# Side chains at the interface of a minibinder and ZapA

The binder covered a largely helical surface of the bacterial cell division protein ZapA, where aromatic and aliphatic side chains lay among lysines and a few acidic residues. Every structure and outcome described here reflects how a prediction model saw the interface, and none was measured in a laboratory.

Target sequence: MEIRYSNTETRMYYHKVVGKVFKILPISEDFPETVNHYIYDLIGELHGSLGMLSKKSDKVCLMSVINYLNHLIETDCSAGDLKSTVFECIRLVKILAGEDT

Starting minibinder, 78 residues: MSRMASWAYFLDLWEFFFGPGDPEFARRWRELRERLKKRPPSSPEEFREFLREFDKLWDESTEAYFRRLEERERRRRR

Predicted complex (target, then binder):
């Protein structure tokens, strides 16, 4: 049986994900030793959410976010690179949340 | 920008994404920001409490936003 989520449910979920991606910034400032664990857990949640997306372009968009977040874990990014990457992830997740670019 | 400004910057950036579309939640976001600027978290416990408060406010504002969108769609369909 195939489970389908409404457009509103999917958009609302990814709006909440924007907040989770944004929190990477204050966590990296105040709890830098925990930020990779936080990002790792977020990546797992995002992988689990692929089933909410029906369009291939949306799935590619989400995988791009996951790839950016993996890069943050795999590389010792500068604070500037971290901020740039988080901001780009937010832009992409806002597309999934139904905001036209 | 200095590190102290980074907290205010992050919350200002956040307000940009969810800003004046919902005045009630815009006020609550501003109050949270002002409190943090005045008394930044000084312990891991205080920081975790801030993150929980941030999550709660974010979730409530998101749900209210989408309820408003559903109301507009219902009105347009008549």
């Amino acid at each position: 049986m195939e489970i389908r989520y409404s457009n509103t449910e999917t958009r609302m979920y990814y709006h909440k994900v924007v907040g989770k991606v944004f929190k990477i910034l204050p966590i990296s400032e105040d709890f830098p030793e925990t930020v990779n664990h936080y990002i790792y857990d977020l990546i797992g949640e995002l992988h689990g959410s692929l089933g909410m997306l029906s369009k291939k372009s949306d799935k590619v968009c989400l995988m791009s976010v996951i790839n950016y977040l993996n890069h943050l874990i795999e590389t010792d990014c500068s604070a500037g690179d971290l901020k740039s990457t988080v901001f780009e992830c937010i832009r992409l997740v806002k597309i999934l949340a139904g905001e036209d670019t | 920008m200095s590190r102290m400004a980074s907290w205010a910057y992050f919350l200002d950036l956040w307000e940009f994404f969810f800003g004046p579309g919902d005045p009630e939640f815009a006020r609550r976001w501003r109050e949270l920001r002002e409190r943090l600027k005045k008394r930044p978290p000084s312990s891991p416990e205080e920081f975790r409490e801030f993150l929980r408060e941030f999550d709660k406010l974010w979730d409530e504002s998101t749900e209210a936003y989408f309820r408003r969108l559903e109301e507009r769609e219902r009105r347009r369909r008549r």

Binder helix 3 ran along the target from T8 to F31, while helix 1 lay beside it, over target F22 and toward K83 and F87. Each round applied one or two replacements to the best design so far.

## The contact faces of helices 1 and 3

Round 1 combined F54N and D55M in helix 3, where F54 had packed against target F22 and K23, and D55 had formed a salt bridge with that lysine. Predicted affinity fell, and the variant could not be placed reliably. Losing the aromatic surface, the charge pair or both may have been responsible.

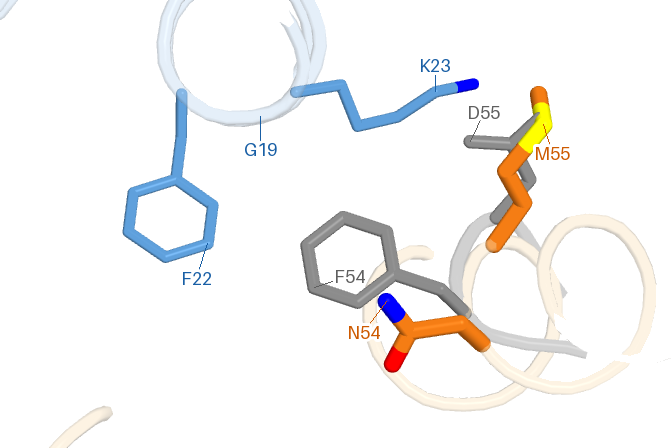
F54N and D55M are laid onto the earlier pose, with old side chains in gray, new ones in orange, and target G19, F22 and K23 in blue. In every panel, a dashed line is a polar contact in that particular model; a bond that most other predictions lack is treated as absent in the text.

In round 2, W7L replaced a helix 1 tryptophan that rested on target P26 and hydrogen-bonded to D30. The replacement was predicted to be tolerated, but offered no gain and was not kept. Leucine only grazed P26, suggesting that the indole's hydrogen bond was dispensable in this design.

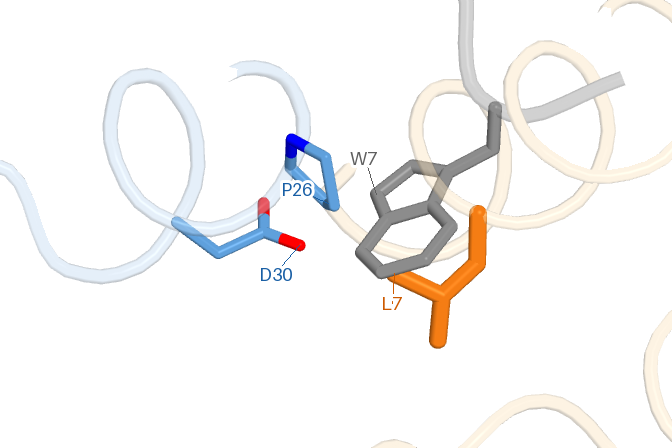
W7L is shown beside target P26 and D30.

Round 3 introduced F10E and L13Y in helix 1. F10 had touched target F22, L25, P26, E29 and K83, and L13 had touched target F87. Predicted affinity stayed about level, and the starting design remained. No dependable pose emerged, leaving it unexplained why exchanging a well-packed ring for a charge cost so little.

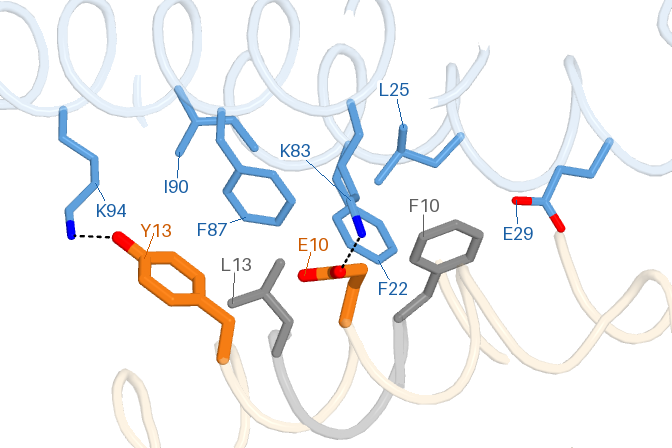
F10E and L13Y appear with target F22, L25, E29, K83 and F87.

Round 4 made the single replacement F66W, at a helix 3 position lying against target R11, M12 and H15. The modelled interaction got weaker. The variant's placement was uncertain, but the larger indole may have fitted this site less well than a phenyl ring.

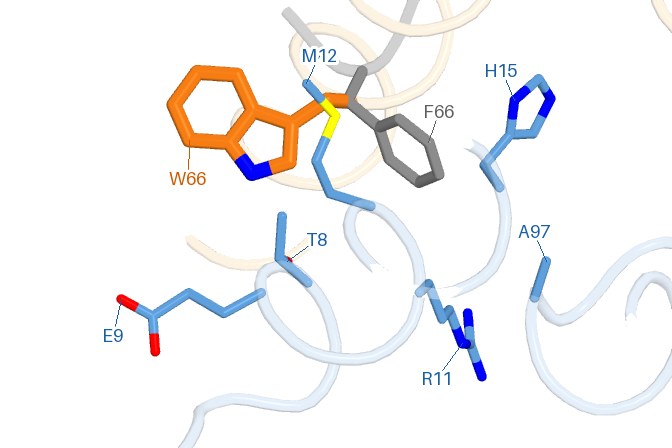
F66W is shown near target T8, R11, M12 and H15.

Round 5 paired D55V with F66E, altering both the salt bridge partner of target K23 and the ring on target R11, M12 and H15. The pair was computed to be unfavorable and gave no trustworthy pose. Valine cannot complement a lysine's charge, and glutamate offers little nonpolar surface to a methionine, so either could have contributed.

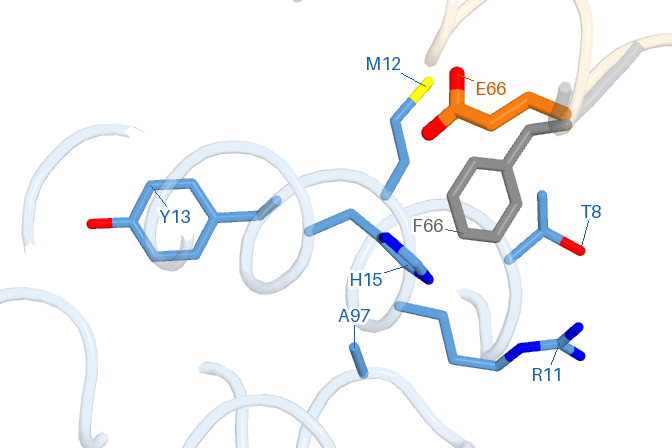
F66E is superimposed on the earlier pose near target R11, M12 and H15.

In round 6, F18M changed a helix 1 residue that had no consistent contact with the target. Predicted affinity was essentially unchanged, and phenylalanine was retained. Methionine reached target V18, and binder F54 gained contact with target G19, but this added packing apparently counted for little.

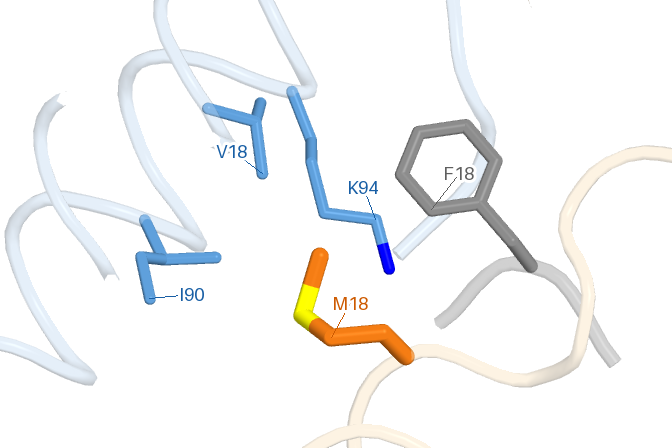
F18M is shown with target V18, I90 and K94, with the old binder laid onto the new pose.

Round 7 brought together L13R, at the contact with target F87, and D55L, at the salt bridge to target K23. Predicted affinity decreased, and the binding geometry was unresolved. Every variant lacking D55 had now fared worse, which suggested that its charge mattered, although a second replacement had always accompanied its loss.

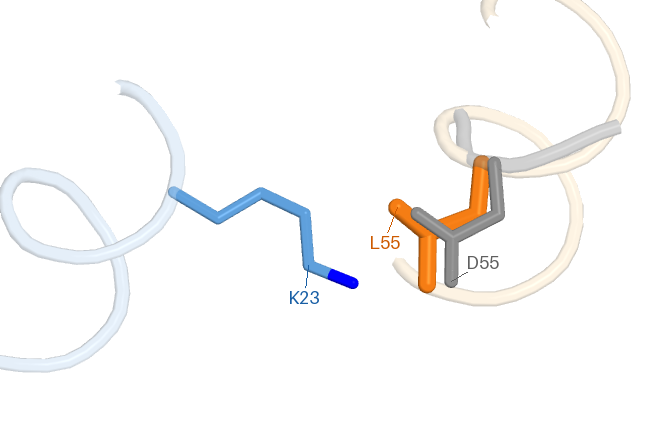
D55L is laid onto the earlier pose beside target K23.

Round 8 repeated W7L, at the contact with target P26 and D30, and added R3K at a loop position with no regular target partner. The modelled interaction was about as strong as before, and neither replacement was adopted. Binder K3 brushed target E29 and D30, while L7 packed against target P26. A smaller nonpolar residue again seemed adequate at position 7.

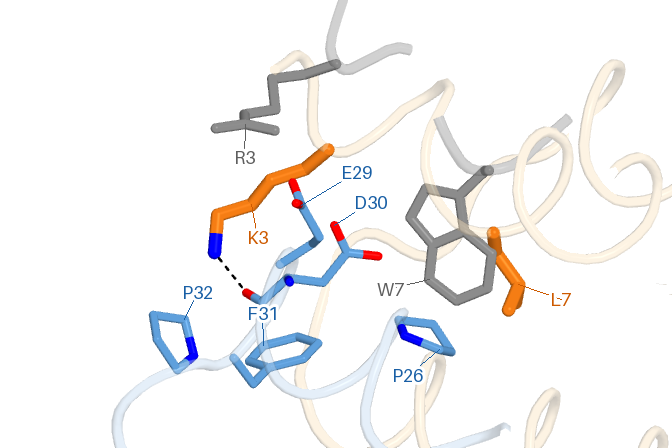
W7L and R3K appear near target P26, E29 and D30, with the old binder laid onto the new pose.

## Helix 2, the loops and the rim

Round 9 tested F25Q in helix 2, where the phenylalanine made no lasting contact with the target. Predicted affinity rose, and the variant became the best design so far. Glutamine also stayed clear of the target, but the contacts of helix 1 changed. Binder F16 met target K94, and F17 gained packing on target V18 and a backbone hydrogen bond to H15. Meanwhile, binder F10 lost target L25 and P26, and W14 lost target V18. The benefit was therefore probably indirect, perhaps arising from a change in how helix 1 was seated.

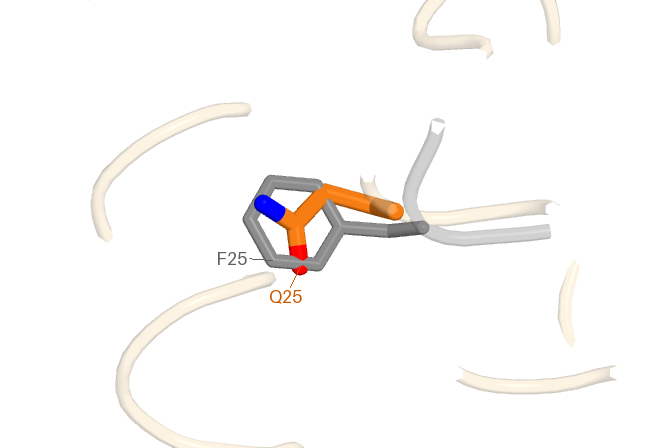
F25Q is shown with no target residue close enough to be drawn.

Round 10 placed prolines at two binder loop positions, G21P and S42P, neither of which had steadily engaged the target. The pair was predicted to be damaging and was dropped. P21 stayed out of contact and P42 skimmed target F31. Binder L13 and Y65 gained contacts with target F87 and E99, respectively, but F16 left target K94 and F17 lost its hydrogen bond to target H15. Proline restricts the backbone and may have shifted the adjoining helices.

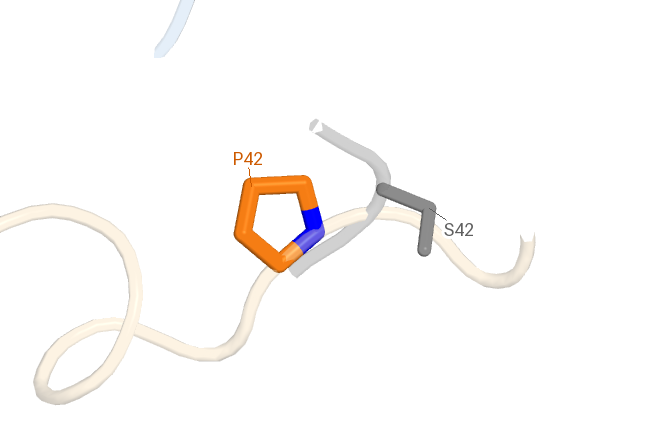
S42P is shown without target residues, none being near enough to draw.

Round 11 combined S6Q and R48K. S6 had touched target L25 and hydrogen-bonded to E29 through both backbone and side chain, whereas R48 only just reached target F31. The modelled interaction weakened. Q6 retained L25 and a hydrogen bond to E29 but lost the backbone bond, and K48 had no stable partner. Binder F47 and L51 also lost target I27, and L51 lost target K23. This looser packing may have outweighed a new backbone hydrogen bond from binder F16 to target K94.

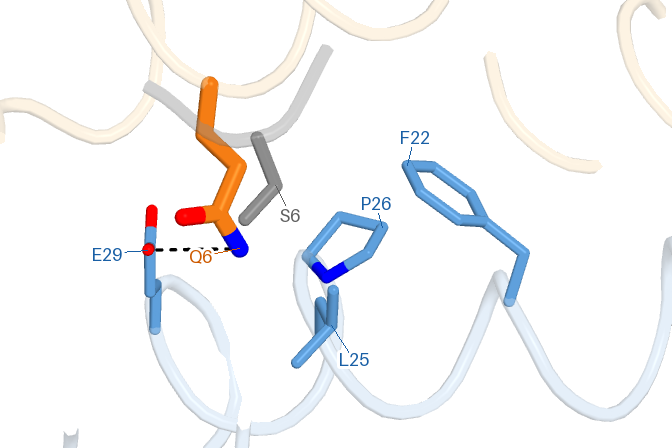
S6Q appears among target F22, L25, P26 and E29.

## Around target H15, K16 and K94

In round 12, T62Y and E73K altered helix 3. T62 had hydrogen-bonded to target H15 and packed against H15 and K16, while E73 had no persistent contact. Predicted affinity fell sharply, and no reliable pose was found. A bulky tyrosine in a close-fitting threonine site was the likelier cause, though the charge reversal was not tested separately.

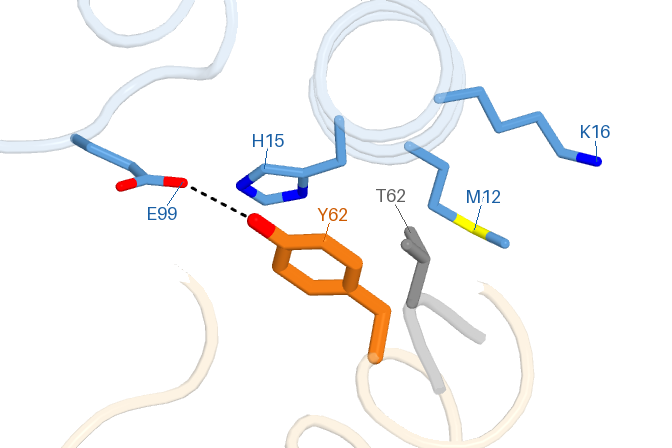
T62Y is shown with target M12, H15, K16 and E99.

Round 13 introduced F17E and P20L. F17 had packed against target V18 and I90, with its backbone bonded to H15, while the loop residue P20 made no regular contact. The pair was computed to be favorable, and both replacements were carried forward with F25Q. E17 formed a salt bridge with target K94, despite lying near the like charge of target E99, and L20 remained unengaged. Binder W14 gained packing on target F22 and I90, while F16 lost target K94. The charge pair and the resettled tryptophan plausibly explained the gain, but an effect of the loop could not be excluded.

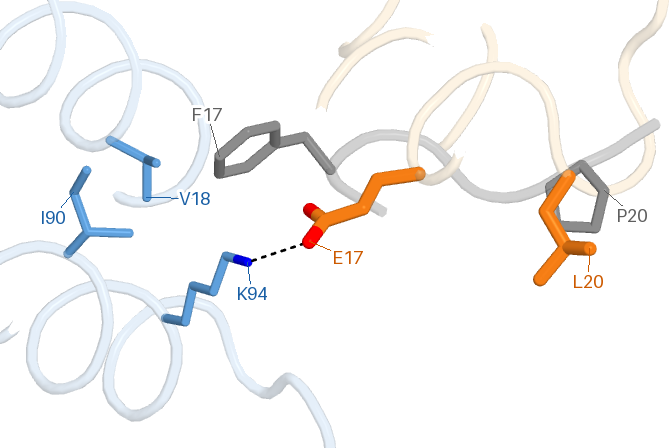
F17E and P20L appear with target V18, I90 and K94.

Round 14 paired W14F, at the contact with target F22 and I90, with D59N, at a position resting on target K16. The modelled interaction got much weaker. F14 held no consistent contact, and N59 scarcely reached K16. The smaller ring probably could not span the space that tryptophan had filled, although the two effects were not separated.

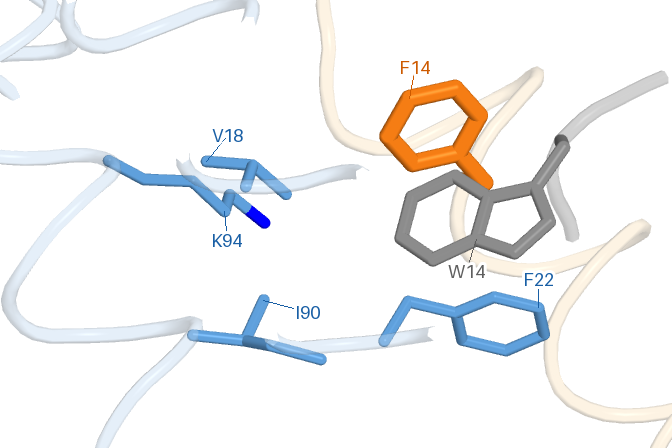
W14F is shown with target V18, F22, I90 and K94.

In round 15, E17D shortened the partner of target K94, and D59S shortened the residue lying on target K16. Predicted affinity decreased steeply, with no dependable placement of the binder. Aspartate may have been too short to maintain the salt bridge, serine too small to pack against K16, or both.

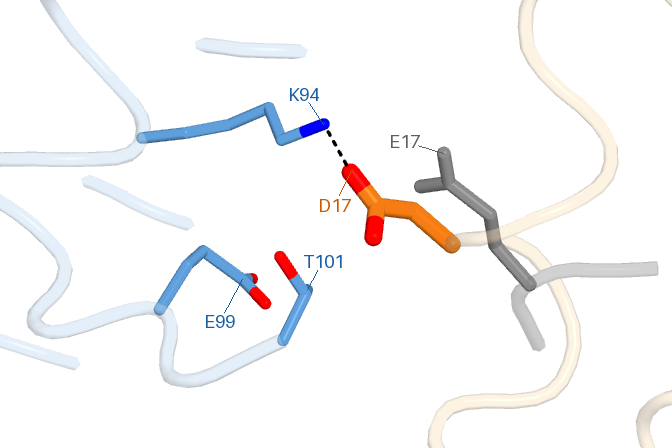
E17D appears near target K94, E99 and T101.

## The surface from target F22 to F31

Round 16 combined F54M and D55Y. F54 had covered target G19, F22 and K23, and D55 had both packed against K23 and paired with its charge. The combination was predicted to be severely damaging, and its pose was uncertain. As in round 1, the ring at 54 and the carboxylate at 55 were removed together, so at least one appeared important.

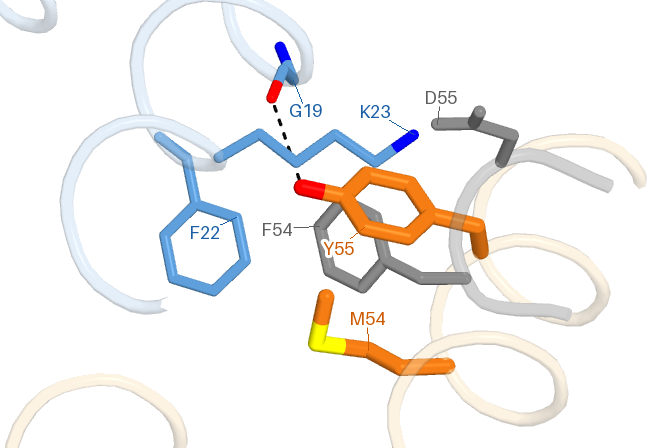
D55Y and F54M are shown beside target G19, F22 and K23.

Round 17 joined F10Y to a repeat of D59N. F10 had been touching target F22, K83 and F87, and D59 target K16. Predicted affinity increased, and both replacements entered the best design so far. Y10 preserved the ring's contacts and added target L25, while N59 stayed on K16. Binder W7 gained a hydrogen bond to target D30, and R48 packed against target F31. Tyrosine may have suited a site that mixes nonpolar residues with a lysine, but neither replacement could be credited alone. The presence of D59N here also pointed toward W14F as the main liability in round 14.

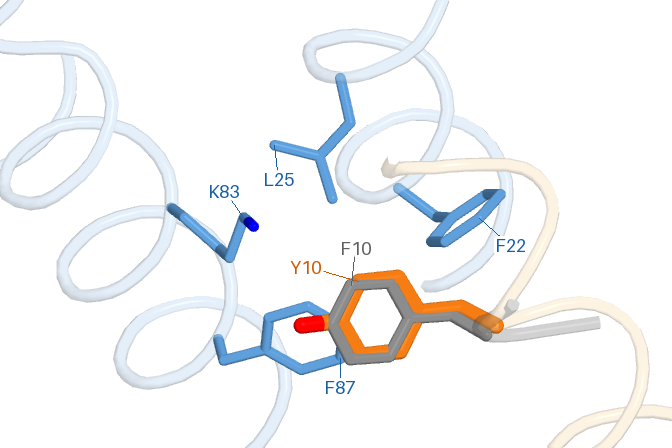
F10Y appears among target F22, L25, K83 and F87.

Round 18 tested G19P and F47K. Binder G19, in helix 1, had no steady target partner, whereas F47 lay against target P26, I27, D30 and F31. The pair was computed to be unfavorable and was discarded. P19 stayed off the target. K47 kept D30 and F31 and formed a salt bridge with D30, but lost P26 and I27. Binder L13 and L51 gained packing, while P44 and N59 lost theirs. The new charge pair may have been a poor exchange for the ring, or proline may have disturbed helix 1.

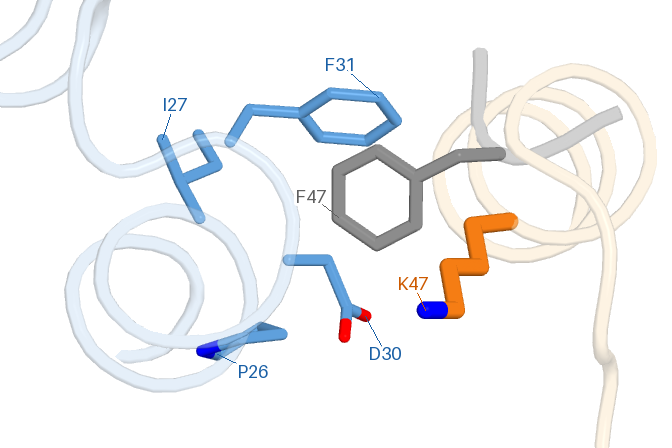
F47K is shown with target P26, I27, D30 and F31.

## The interface as a whole

The best design overall came from round 17 and carried F10Y, F17E, P20L, F25Q and D59N. Its predicted affinity was far higher than that of the starting design, and its interface was modelled with confidence.

Final sequence: MSRMASWAYYLDLWEFEFGLGDPEQARRWRELRERLKKRPPSSPEEFREFLREFDKLWNESTEAYFRRLEERERRRRR

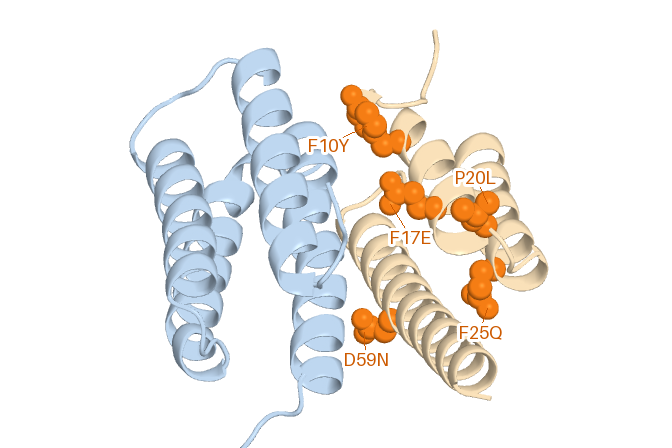
The final complex is shown with the target in pale blue, the binder in pale orange, and side chains that differ from the start as orange spheres.

On binder helix 3, the predictions favored aromatic packing flanked by polar partners: F47 on target P26, I27 and F31, F54 on target G19 and F22, D55 against target K23, a compact T62 at target H15, and F66 on target R11, M12 and H15. Either aspartate or asparagine served at position 59. Binder W58 lay over target V18 and G19, and E63 paired with target K16, although neither was varied.

On helix 1, the favored designs had tyrosine at 10 and tryptophan at 14 against target F22, with glutamate at 17 reaching target K94. Positions 7 and 18 accepted other nonpolar residues in the starting design, and away from the interface glutamine was preferred to phenylalanine at 25.

The predictions argued against tryptophan at 66 and, less directly because the replacements came in pairs, against removing the charge at 55, shortening 14 or 17, enlarging 6 or 62, giving up the rings at 47, 54 or 66, and introducing prolines in or beside the loops.